The target is a PilT protein domain protein from Clostridia.

Target sequence: MRAVIDTSVLVSAFLSKRSHPAKVLDAWILGRFTPVVSPELVREYAAVLVRDKFAVLGSVADRINLLEEILALPWVVMVHPKEKISVVQKDPEDDKVLECAVEGRAGWVVTGDKHLLELRSVRGVAIVTAEEFLRALGKG

Starting binder sequence: DERRREFERKAREYIEKRKELQKLYKKLYNYDDYDDNEDLFEEIRELLKELRELISWFKEAYRERQ

All structures and outcomes described here were computed, and none was measured in an experiment.

## Candidate 1: L48I and R52D

In the binder's second helix, L48 rested against target L57, and R52 against target L66. With L48I and R52D together, computed binding went down sharply from the starting design. No reliable bound arrangement emerged. Aspartate may have been repelled by the target's nearby E69, but the two changes could not be judged separately.

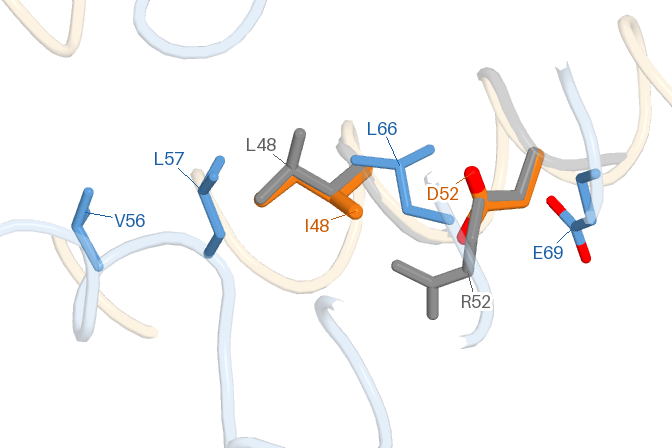
R52D and L48I overlaid on the earlier design's pose near target V56, L57, L66 and E69, with old side chains gray, new ones orange and target residues blue. Throughout, dashed lines are the polar contacts of just the one model drawn; the description keeps to bonds found in a majority of the models.

## Candidate 2: Q22S and F58W

Q22S shortened a first-helix residue touching target S16, while F58W enlarged a second-helix ring lying against target I29 and L30. The pair was predicted to bind far more weakly, and its position on the target was uncertain. Lost reach at 22 or crowding at 58 could have been responsible.

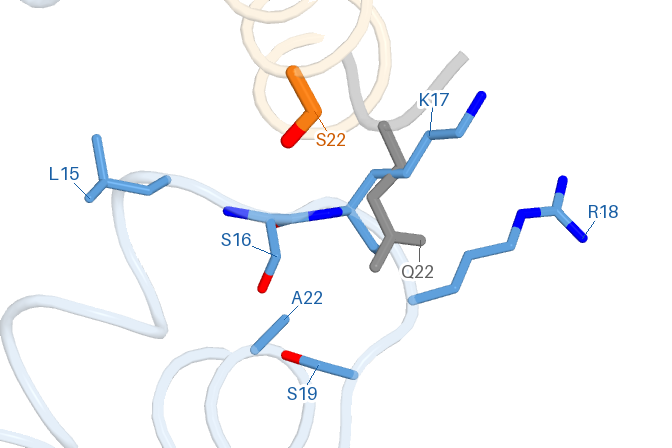
Q22S beside target L15, S16, K17, R18, S19 and A22.

## Candidate 3: Y62L

Near the end of the binder's second helix, Y62 lay against the target loop residues P74 and W75. Y62L was expected to reduce affinity greatly and left no dependable docking position. Proline and tryptophan both pair well with flat aromatic faces, which leucine could not supply.

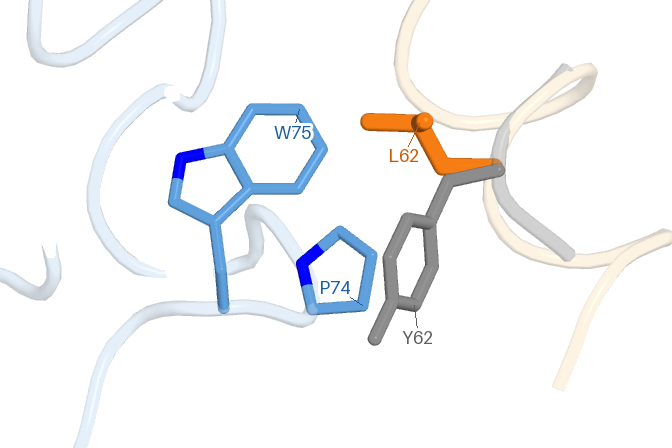
Y62L overlaid on the earlier design's pose beside target P74 and W75.

## Candidate 4: L28M

L28M placed a more flexible side chain at a first-helix position that only grazed target V56. Computed binding stayed about level. Methionine made fuller contact with V56, apparently to little benefit, and the starting design remained the current lead.

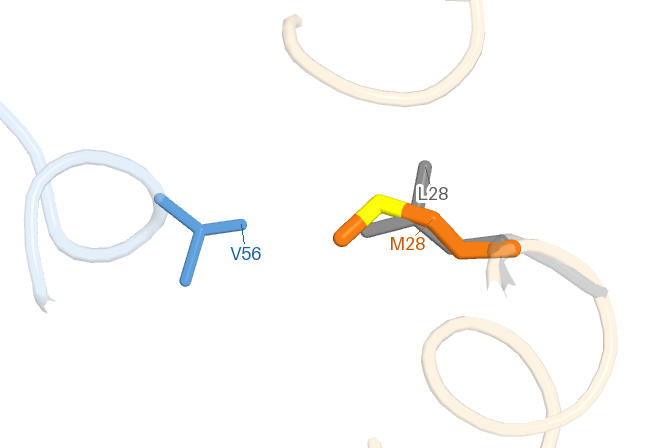
L28M next to target V56.

## Candidate 5: F58W

F58W was now tried alone, replacing the binder's ring against target I29 and L30. The modelled interaction got much weaker, with no trustworthy placement of the binder. The larger indole probably did not fit this hydrophobic patch. This change was enough to account for the loss in candidate 2, leaving the effect of Q22S unknown.

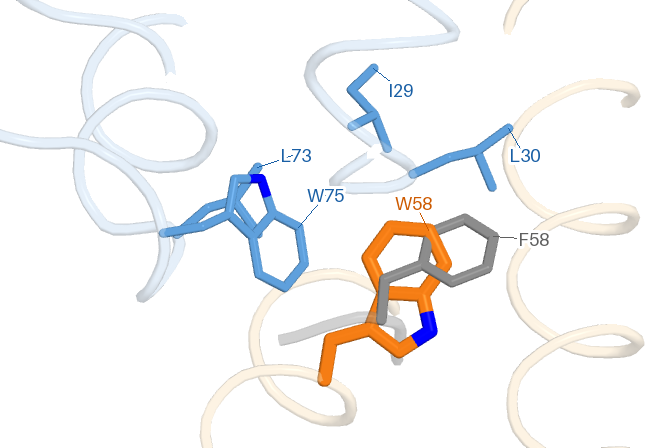
F58W among target I29, L30, L73 and W75.

## Candidate 6: Y14K and L48Y

Binder Y14, in the first helix, hydrogen-bonded to target D26 and leaned on D26, I29 and L30, while binder L48 touched target L57. Combining Y14K with L48Y was expected to hurt badly. The complex could not be modelled with confidence. Lysine might have paired with D26 but lacked a ring to cover I29 and L30, and tyrosine may have been too bulky at 48.

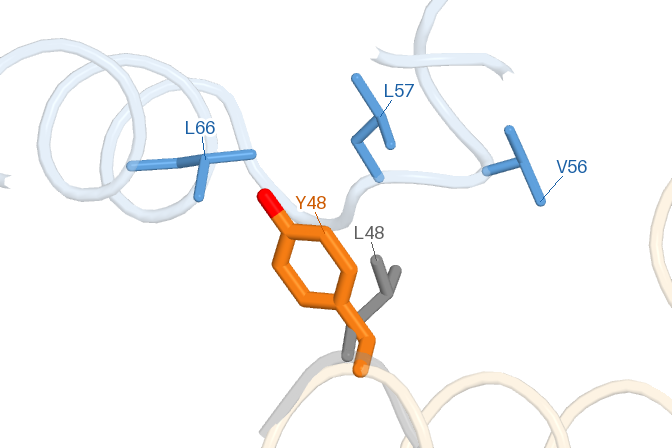
L48Y overlaid on the earlier design's pose near target V56, L57 and L66.

## Candidate 7: F41N and L48E

F41N and L48E made two second-helix residues polar, where they had covered target V56 and L57, respectively. Computed binding went down. Neither new side chain held a steady contact, and binder I44 also lost touch with V56. An amide and a carboxylate were probably poor partners for this greasy surface, although their separate costs were unknown.

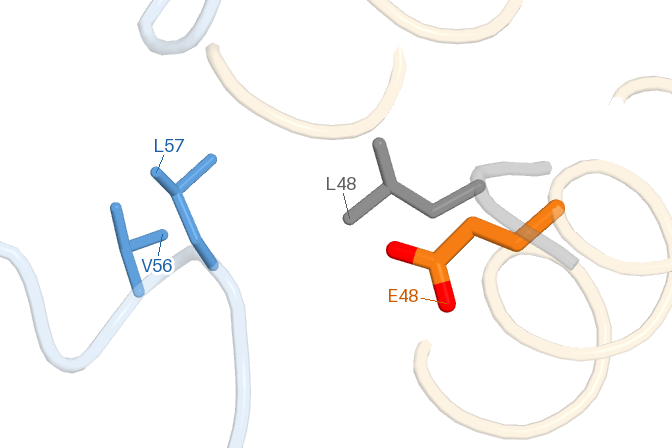
L48E near target V56 and L57.

## Candidate 8: I15H and Y25V

In the first helix, binder I15 touched target D26 and L30, and binder Y25 spanned target L15, S16 and V56. The candidate carrying I15H and Y25V was predicted to bind much more weakly. No convincing bound pose was found. Histidine brought polarity next to L30 and valine had far less reach than tyrosine, so either could have contributed.

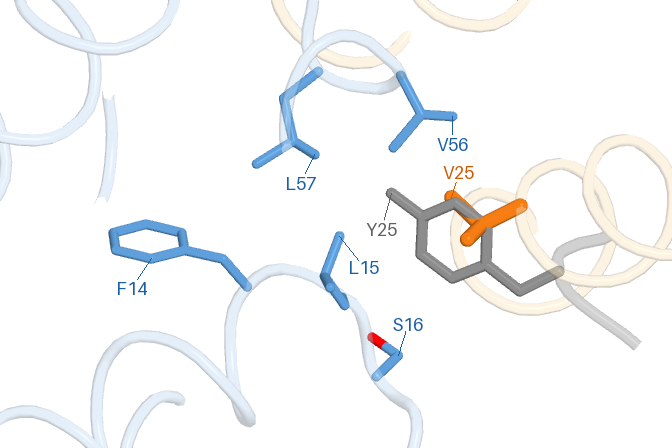
Y25V near target F14, L15, S16, V56 and L57.

## Candidate 9: I15L and S56R

I15L reshaped the binder side chain against target D26 and L30, and S56R lengthened a second-helix residue that had no lasting target contact. Together they were expected to enhance affinity, and this candidate became the current lead.

Leucine kept the same partners, while R56 formed a salt bridge with target E69. Binder R52 also gained a salt bridge to E69, and binder R45 a hydrogen bond to the backbone of target A55. Better charge pairing or a better fit at 15 could have explained the gain, since neither change was tried alone.

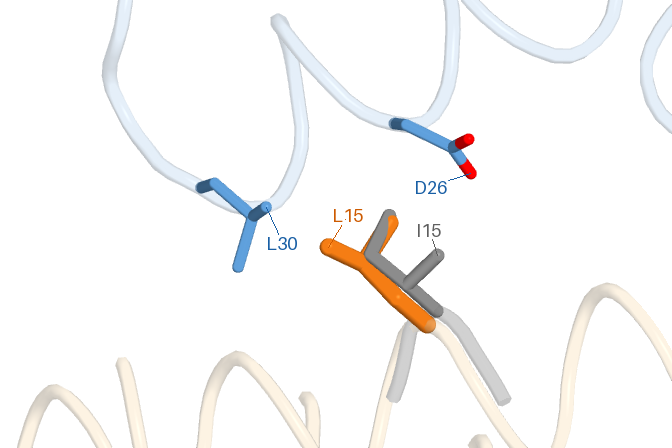
I15L against target D26 and L30.

## Candidate 10: Y14L and Q22N

Y14L replaced the binder tyrosine that bonded to target D26 and covered I29 and L30, while Q22N shortened the residue against target S16. Relative to the new lead, computed binding fell steeply.

Leucine still touched I29 and L30 but no longer engaged D26, and asparagine kept the S16 contact. Several neighbors shifted, with binder L15 leaving target L30 and binder R45 losing its backbone bond. New contacts from binder R18 and Y25 did not compensate. Losing the tyrosine's hydrogen bond was a plausible cause, though Q22N may have shared the blame.

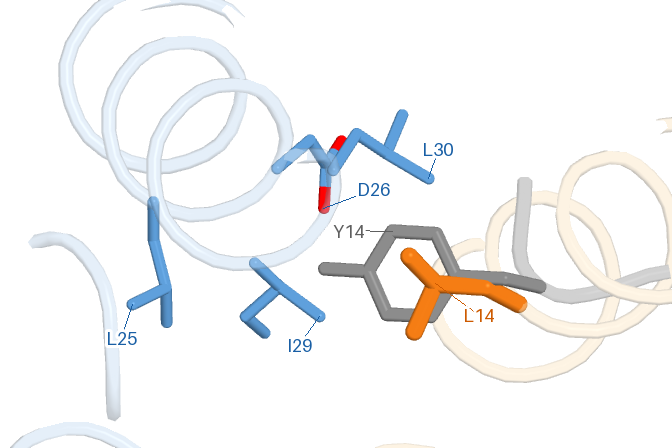
Y14L beside target L25, D26, I29 and L30.

## Candidate 11: Y25V and K59H

Y25V removed the binder's ring from target L15, S16 and V56, and K59H altered a second-helix residue lying along target A72 and P74. The modelled interaction became far weaker.

Valine only brushed target L15 and K17. Histidine hydrogen-bonded to the backbone of target A72 and touched L73, but gave up P74. Both candidates containing Y25V had suffered large predicted losses, which cast suspicion on the small valine without isolating it.

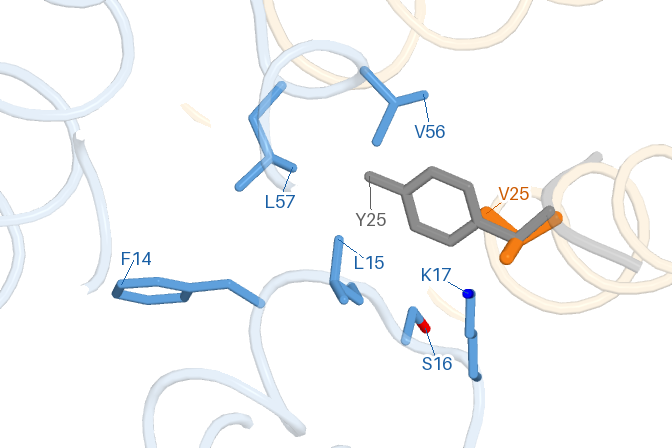
Y25V near target F14, L15, S16, K17, V56 and L57.

## Candidate 12: R45K

Binder R45, in the second helix, hydrogen-bonded to the backbone of target A55 and touched G58. R45K was expected neither to help nor to hurt, and was not kept. Lysine found no steady partner, and binder I44 slipped off target V56. The arginine's contacts therefore seemed to contribute little overall.

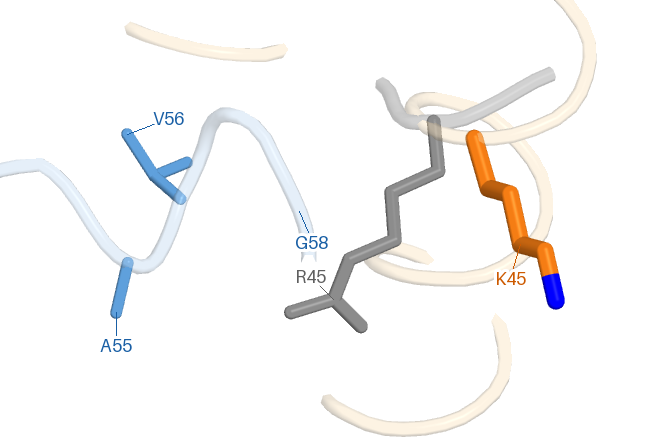
R45K near target A55, V56 and G58.

## Candidate 13: Y25K

Y25K, made on its own, put a long, charged side chain where the binder's tyrosine covered target L15, S16 and V56. This candidate was predicted to bind more weakly.

Lysine hydrogen-bonded to the backbone of target F14 and touched L57, but the original three contacts disappeared, as did the backbone bond from binder R45. Taken with the valine results, this suggested that the site favored a broad ring, for which a new hydrogen bond was no substitute.

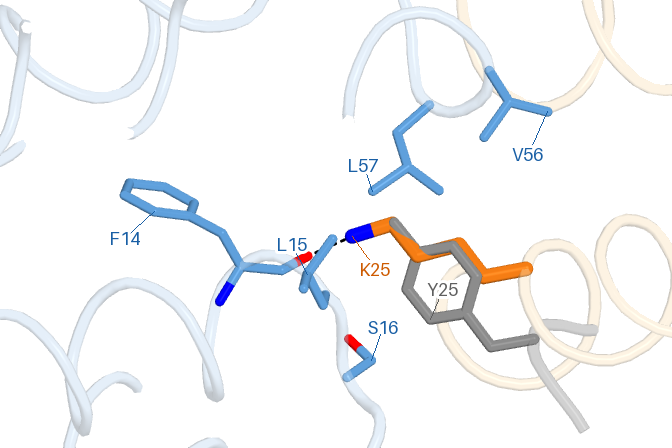
Y25K among target F14, L15, S16, V56 and L57.

## Candidate 14: Y62F

Y62F removed only the hydroxyl from the binder's ring against target P74 and W75. Predicted affinity was essentially unchanged, so the current lead kept its tyrosine. Phenylalanine preserved both contacts. Set beside Y62L, this implied that the aromatic ring mattered and the hydroxyl was dispensable.

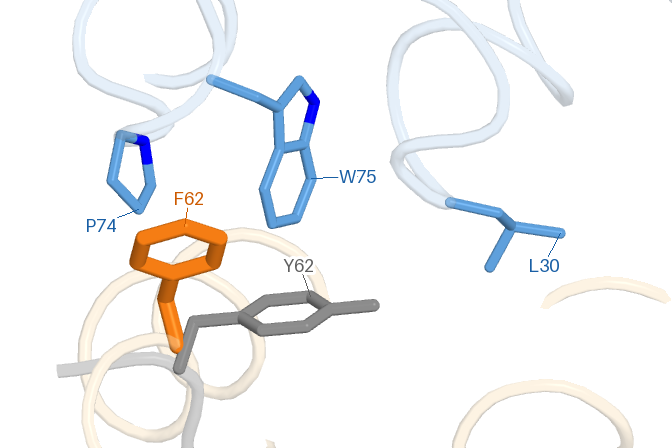
Y62F near target L30, P74 and W75.

## Candidate 15: R45Q

R45Q put a shorter, neutral residue in place of the binder arginine that reached target G58 and the backbone of A55. Computed binding went up, and the change joined I15L and S56R in the current lead.

Glutamine hydrogen-bonded to the backbone of target V56 instead. A backbone partner needs no countercharge, so an amide may have made this bond at a lower cost in lost hydration than arginine paid. That reading also fitted lysine, which had brought charge without a bond and gained nothing.

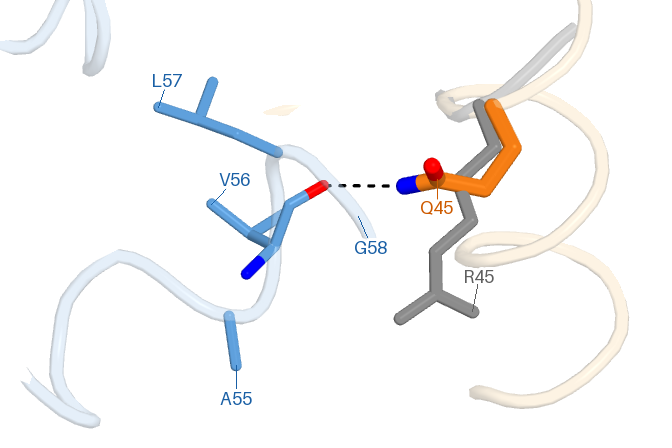
R45Q beside target A55, V56, L57 and G58.

## Candidate 16: L48V

L48V trimmed the binder side chain resting on target L57. The modelled interaction was about as strong as before, and leucine was retained.

Valine made only glancing contact with target L57 and L66, while binder Q45 moved its hydrogen bond from the backbone of target V56 to that of A55 and touched G58. A smaller hydrophobic residue was thus tolerated, hinting that R52D, rather than the conservative L48I, had caused the drop in candidate 1.

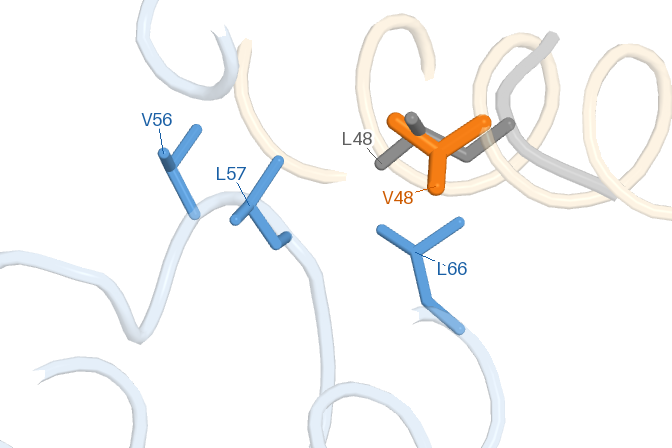
L48V near target V56, L57 and L66.

## Candidate 17: K19E

K19E reversed the charge of a first-helix binder residue with no regular target partner. Computed binding hardly moved, and the change was not adopted. Glutamate made no steady contact either, so this position probably lay too far from the target for its charge to matter.

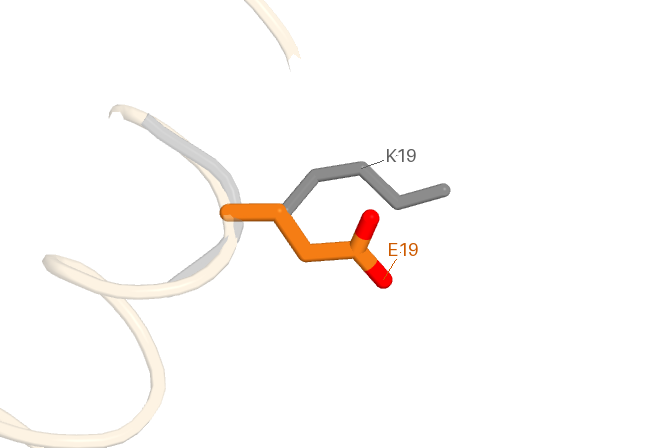
K19E, with no target residue close enough to be drawn.

## Candidate 18: R56E

Binder R56 formed a salt bridge with target E69, and R56E reversed its charge. The candidate was predicted to bind about as tightly as the current lead, which stayed in place.

Glutamate had no stable contact with the target. The lost bridge apparently counted for little, perhaps because it was exposed to water or because binder R52 also paired with E69. This weakened the case for crediting the R56 bridge with the gain in candidate 9.

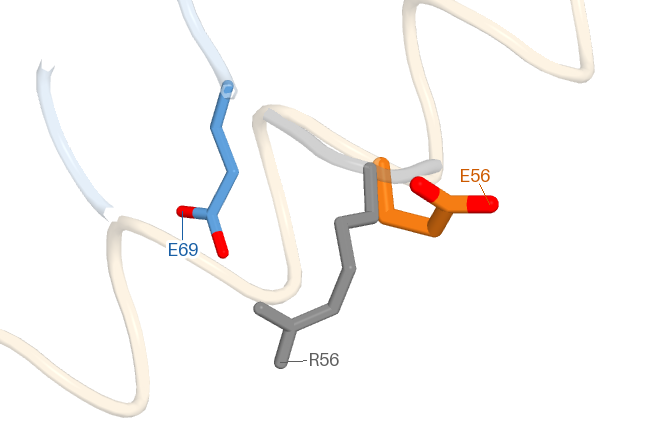
R56E near target E69.

## The final design

The best design was candidate 15, carrying I15L, R45Q and S56R. It was predicted to bind far more tightly than the starting design, with a confidently modelled interface.

Final binder sequence: DERRREFERKAREYLEKRKELQKLYKKLYNYDDYDDNEDLFEEIQELLKELRELIRWFKEAYRERQ

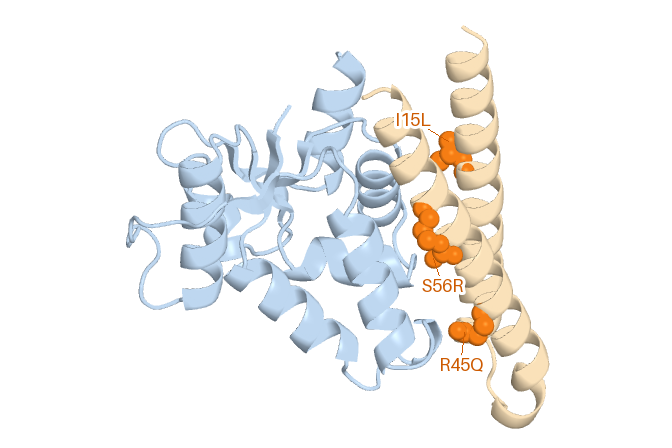
The whole final complex, with the target pale blue, the binder pale orange and side chains that differ from the start shown as orange spheres.

## What the predictions favored

The clearest preferences were for aromatic rings at three binder positions. Position 58 favored phenylalanine over the larger tryptophan against target I29 and L30. Position 62 accepted tyrosine or phenylalanine against target P74 and W75, but not leucine. Position 25 favored tyrosine across target L15, S16 and V56. Binder Y14, which combined a bond to target D26 with cover for I29 and L30, also appeared important, although it was only changed in pairs.

Around target V56 and L57, the predictions favored a hydrophobic surface from binder F41, I44 and L48, with valine tolerated at 48, and a neutral glutamine at 45 to bond to the backbone. The best design also had leucine at 15 against target L30, and arginines at 18 and 52 facing target D26 and E69, though none of these was tested alone. Charge at binder positions 19 and 56 mattered little.

The predictions argued against enlarging the ring at 58, removing the rings at 25 and 62, or making 41 and 48 polar together. Less certainly, they warned against replacing the tyrosine at 14 or putting an acid at 52.